A minibinder against ribosomal protein eL31

The starting design is an 88-residue minibinder that lays its fourth strand alongside a strand of its target, the large ribosomal subunit protein eL31 from Methanocaldococcus jannaschii.

Target: MEVLMMEERIYTIPLRDVINKSVRTKRAPRAIKKIKQFLKRHMKAEIVKIDNELNEKIWERGIQKPPARVRVKAVKEGNVVIATLAE

Starting binder: SEEAIRELVRRVIRVGVEAGPRPAKVRYTNSRGERFLFEIEGGLVDVYQLLSEDEDDRKALMMFKLDAARNSPEIFDAVVANLVELIG

Computed backbone of the complex, before any changes:
């Protein structure tokens, strides 16, 4: 039986490289994709969910201007990681 | 309904397997008229809510591994349960 305890981590995820490499109209979507893939890899997640506050933070200055980094609180419960805005 | 979401996930998996390495998309509209997009690429399924007729105007909901959902009933059920909550 694989019973795993709830696991919580806080990451500062750099987004500058994705922003610099992405077509301007795709920057915010690509930033969110990096966050999901980062968490999938670092927490070995099969499922990653993105909270509304985190979505809003990435999009708050428009599609072309996501922040250069973001602090994310990631809680893994079972096979699911829920990603929320840390600050 | 949960049954509709289960059938949707089965369709997403089938489309992803049939597409192989090629990108693929599946669209879904719930009973409230809310529109969703499943983008399948690189063995990953990204799920979005479409917020307007411009499909770049979107909100990220979740991502899951295609093969995990295909090969594990536990992961398949978890995907369905979370989608019922998010898009049901």
């Amino acid at each position: 039986m694989e019973v795993l305890m709830m696991e919580e981590r806080i990451y500062t995820i750099p987004l500058r490289d994705v922003i610099n490499k992405s077509v301007r109209t795709k920057r915010a979507p690509r930033a969110i994709k990096k966050i999901k893939q980062f968490l999938k890899r670092h927490m070995k997640a099969e499922i990653v969910k993105i909270d509304n506050e985190l979505n809003e933070k990435i999009w708050e200055r428009g599609i072309q201007k996501p922040p250069a980094r973001v602090r994310v609180k990631a809680v893994k419960e079972g096979n699911v990681v829920i990603a929320t805005l840390a600050e | 309904s949960e049954e509709a979401i289960r059938e949707l996930v089965r369709r997403v998996i089938r489309v992803g397997v049939e597409a192989g390495p090629r990108p693929a998309k599946v669209r879904y509209t719930n009973s409230r008229g809310e529109r969703f997009l499943f983008e399948i690429e690189g063995g990953l399924v990204d799920v979005y809510q479409l917020l307007s007729e411009d499909e770049d105007d979107r909100k990220a909901l979740m991502m899951f591994k295609l093969d995990a959902a295909r090969n594990s009933p536990e992961i398949f059920d978890a995907v369905v349960a979370n989608l019922v909550e998010l898009i049901g």

All structures here are predicted, and every verdict on binding is computed from them rather than measured. Binder L61, M63 and K65 form backbone hydrogen bonds with target I50, V48 and E46. Side chains from binder strands 3 and 4 meet a lysine-rich target helix, while binder helix 3 covers target I47 and K49. Each variant edits the baseline, the best binder so far.

1. R58->K/K65->D changes strand 4, where R58 grazes target W59 and K65 lies against target K40 and forms a salt bridge with E46. The pair is predicted to improve binding and becomes the baseline. K58 rests on target P29, D65 pairs with target K40 despite the nearby negative E46, and binder D46 gains a bridge to target K33. Either edit could be responsible.

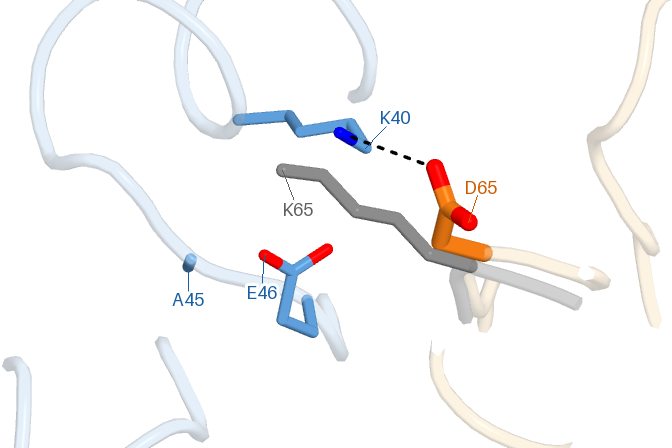
K65->D beside target K40, A45 and E46, with the old side chain gray, the new one orange and target residues blue. The close-ups each come from a single predicted structure, whose polar contacts are dashed; some don't hold up in repeat predictions, and the text doesn't count them.

2. In F36->Y/M63->L/S72->D/G88->Q, only M63 starts with steady contacts, against target K36, K40 and V48. Predicted binding is about the same, so the baseline stays. Leucine keeps those partners and the other positions remain off the interface, though opposing effects could be cancelling.

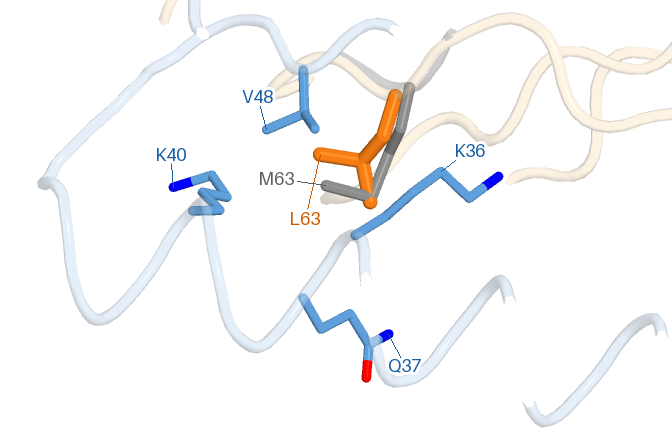
M63->L among target K36, Q37, K40 and V48.

3. M62->E/A78->L replaces a strand 4 methionine lying against target K49 and a helix 3 alanine brushing target I47. This variant is expected to be a far weaker binder and is dropped. It has no reliable placement, so lost nonpolar packing at 62 and crowding at 78 are only guesses.

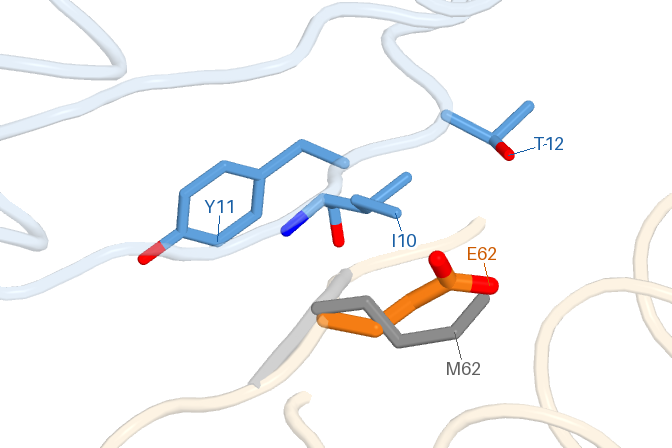
M62->E with target I10, Y11 and T12, the old binder superimposed on the new pose.

4. K58->M alters the residue resting on target P29. Predicted binding hardly moves, and lysine stays. Methionine only skims target P29 and W59, suggesting that close packing here matters little.

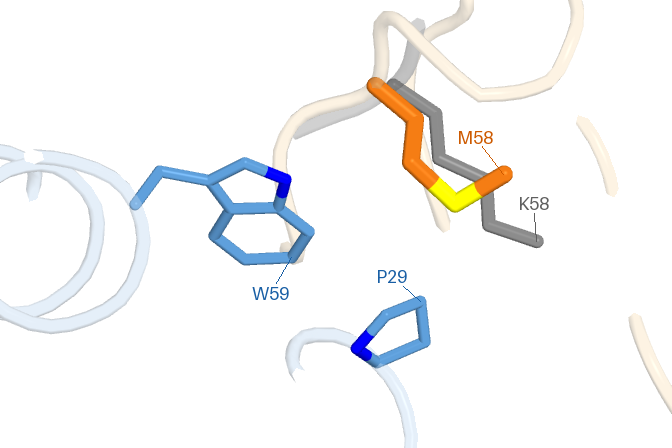
K58->M near target P29 and W59.

5. Next comes E41->Y/D46->E/A60->S/I75->K. On the target, E41 grazes K33, D46 bridges K33 and K36, A60 meets I32 and N55, and I75 lies against E46 and N79. Together the edits are predicted to impair binding severely, and the baseline stands. The binder cannot be placed with confidence, so contacts identify no culprit.

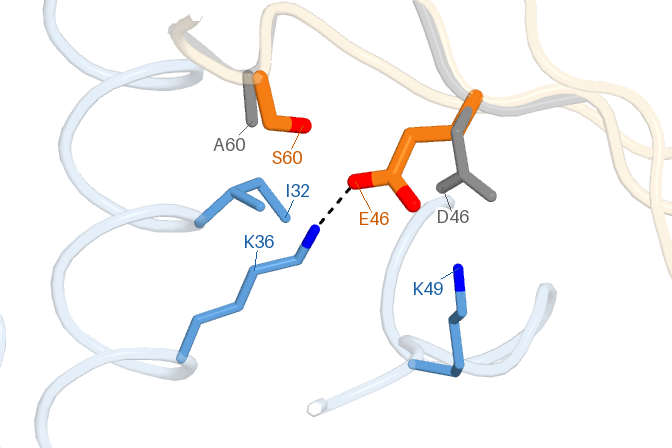
A60->S and D46->E with target I32, K36 and K49, the old binder overlaid on the new pose.

6. F64->V/D65->W changes the strand 4 residues that cover target I47 and pair with target K40. The variant is predicted to bind much more weakly and is discarded. V64 still touches target I47 and W65 lies on target K40 and E46, but the salt bridge is gone and binder L44 loses its contacts. Reduced packing at 64 and uncharged bulk at 65 may both contribute.

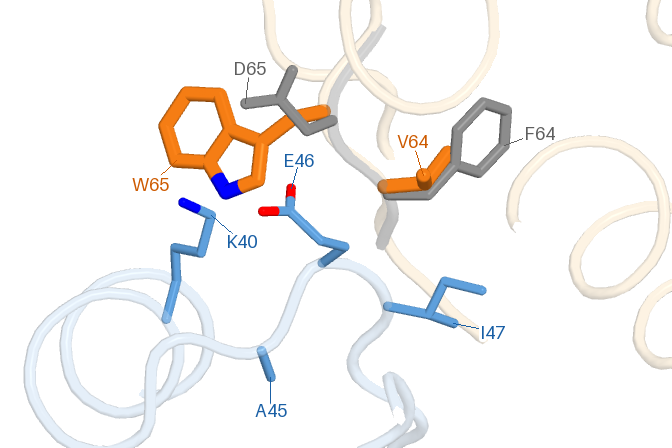
F64->V and D65->W against target K40, A45, E46 and I47.

7. G88->Q changes the binder's last residue, which has no lasting target contact. It is predicted to improve binding and is kept. Glutamine makes no steady contact either, so the interface does not explain the gain.

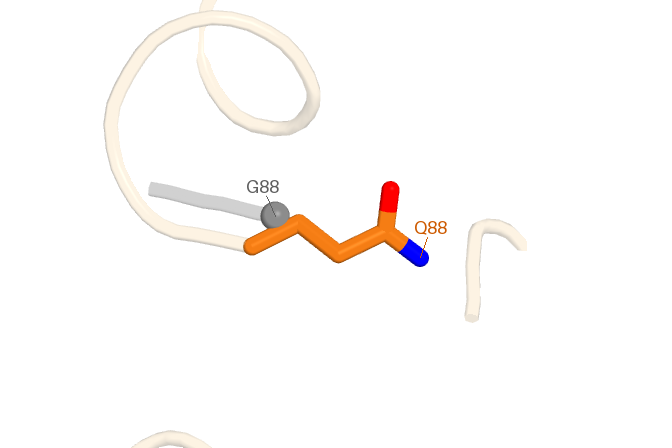
G88->Q, with no target residue near enough to draw.

8. V17->E/F38->L/K59->L/D77->E involves one interface residue, K59 in strand 4, which hydrogen-bonds to target N52 and leans on N55. A far weaker binder is expected, and the variant is set aside. Leucine still meets target N55 but cannot make the side-chain hydrogen bond. That loss is a plausible cause, although the remote edits could also matter.

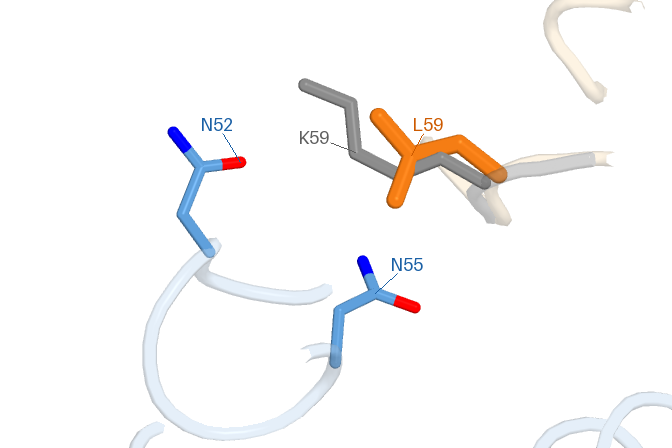
K59->L beside target N52 and N55.

9. M63->L/D77->E combines an edit outside the interface, in helix 3, with one at the methionine nestled among target K36, Q37, K40 and V48. The pair is predicted to impair binding greatly and is not kept. Leucine retains the backbone hydrogen bond but loses packing against target Q37 and V48. Its branched shape may fit less well, yet it was tolerated in variant 2, perhaps offset by G88->Q. D77->E, shared with variant 8, is also suspect.

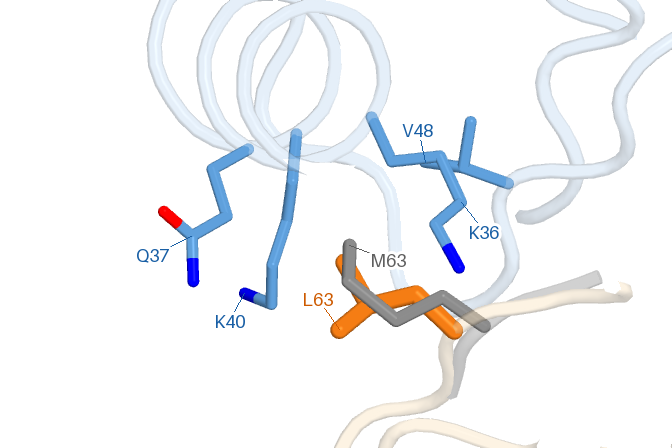
M63->L with target K36, Q37, K40 and V48.

10. F38->L/A60->S edits a strand 2 residue without steady target contact and the alanine that touches target I32 and bonds through its backbone to N55. The result is predicted to bind slightly more tightly and becomes the baseline. Serine preserves both contacts and adds a hydrogen bond to target K36. A small hydroxyl plausibly suits this spot, though F38->L may contribute.

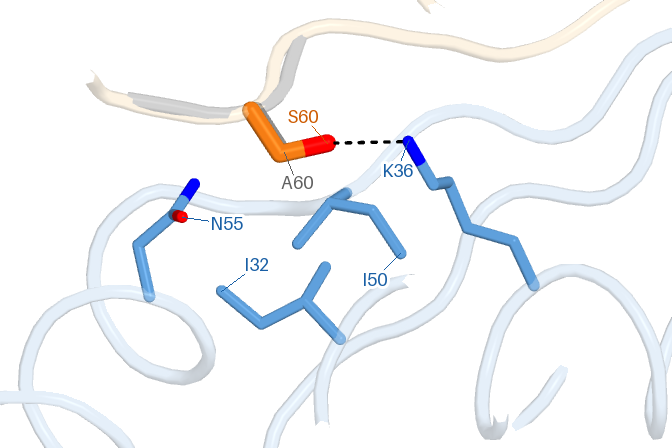
A60->S among target I32, K36, I50 and N55.

11. In V17->E/L44->E/L51->M/D65->K, positions 17 and 51 are off the interface, L44 in strand 3 lies against target Q37 and K40, and D65 pairs with that same lysine. This variant is expected to be a stronger binder, and all its edits carry forward. E44 hydrogen-bonds to target Q37 and bridges to K40, while K65 regains its bridge to target E46. Both target charges now have partners, a likely benefit, though no edit is isolated.

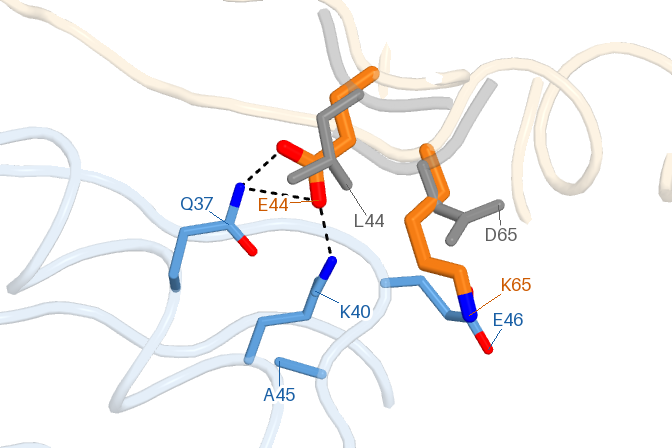
L44->E and D65->K with target Q37, K40, A45 and E46.

12. D46->W replaces the strand 3 aspartate paired with target K36. Alone, it is predicted to impair binding sharply, so aspartate stays. Tryptophan spreads over target K33, K36 and Q37, but the salt bridge disappears, as does binder E44's hydrogen bond to Q37. This positive patch apparently prefers a compact acid to a large ring.

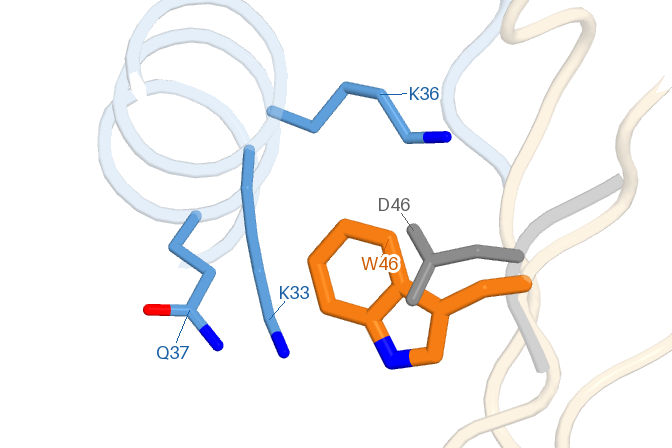
D46->W against target K33, K36 and Q37.

13. E44->F/K65->D changes the salt-bridge partners of target K40 and E46. Predicted binding is essentially level, and the baseline holds. The binder sits differently, however, with F44 on target P29 and K33, and D65 touching target I32 and hydrogen-bonding to W59. The tie therefore says little about these edits in the original arrangement.

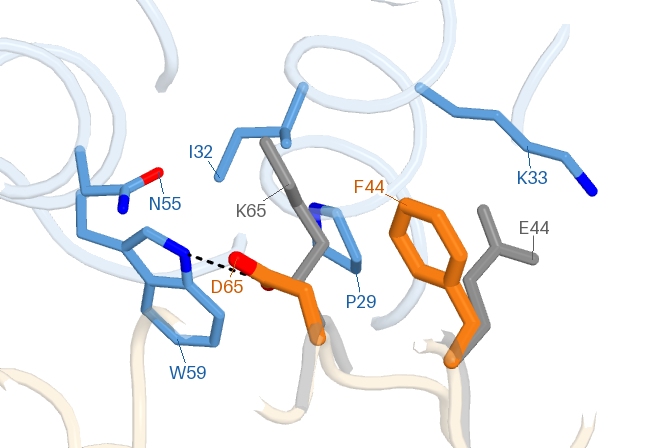
E44->F and K65->D with target P29, I32, K33, N55 and W59, the old binder superimposed on the new pose.

14. Y48->I/K59->H/S60->M/A78->N spans strands 3 and 4 and helix 3. On the target, Y48 grazes K36, K59 engages N52 and N55, S60 meets I32, K36 and N55, and A78 brushes I47. The variant is predicted to bind more weakly and is dropped. M60 lies along the target helix and N78 bonds to target N79, but hydrogen bonds to target N52 and K36 vanish, and binder D56, K58 and F64 lose contacts. Those losses may outweigh the gains.

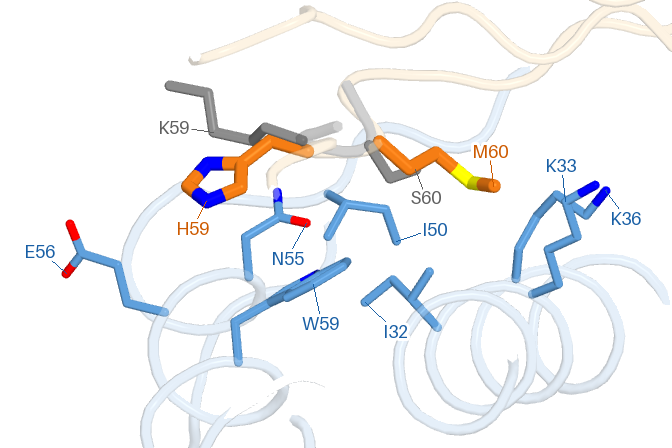
K59->H and S60->M with target I32, K33, K36, I50, N55, E56 and W59.

The best design is variant 11, predicted to bind far more tightly than the start. It carries V17->E/F38->L/L44->E/L51->M/R58->K/A60->S/G88->Q, with position 65 back at lysine.

Final binder: SEEAIRELVRRVIRVGEEAGPRPAKVRYTNSRGERFLLEIEGGEVDVYQLMSEDEDDKKSLMMFKLDAARNSPEIFDAVVANLVELIQ

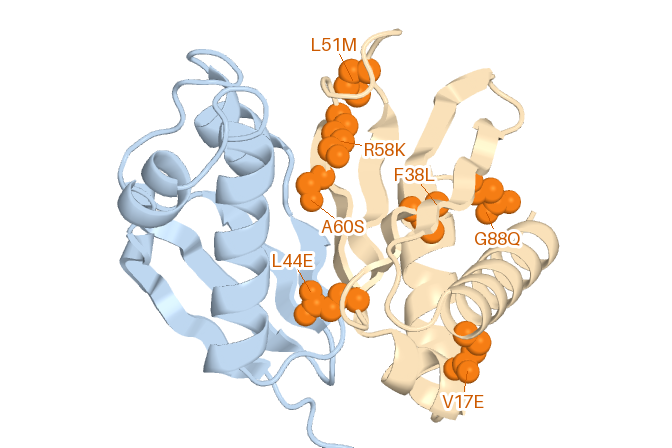
The final complex, target pale blue and binder pale orange, with side chains that differ from the start as orange spheres.

The predictions favor a binder that pairs with the target's strand through the backbone of positions 61, 63 and 65. Nonpolar side chains surround this pairing: M62 against target K49, M63 among target K36, K40 and V48, and F64 and V79 over target I47. Around them, the favored design matches charges, with acids at 44, 46, 56 and 85 facing target K40, K36, K26 and K49, and lysine at 65 facing target E46. It also keeps a hydrogen-bond donor at 59 and a small residue at 60.

The clearest thing to avoid is a bulky aromatic replacing the acid at binder 46. Combined edits argue more tentatively against charging 62, shrinking 64, putting tryptophan at 65, replacing K59, or pairing leucine at 63 with glutamate at 77.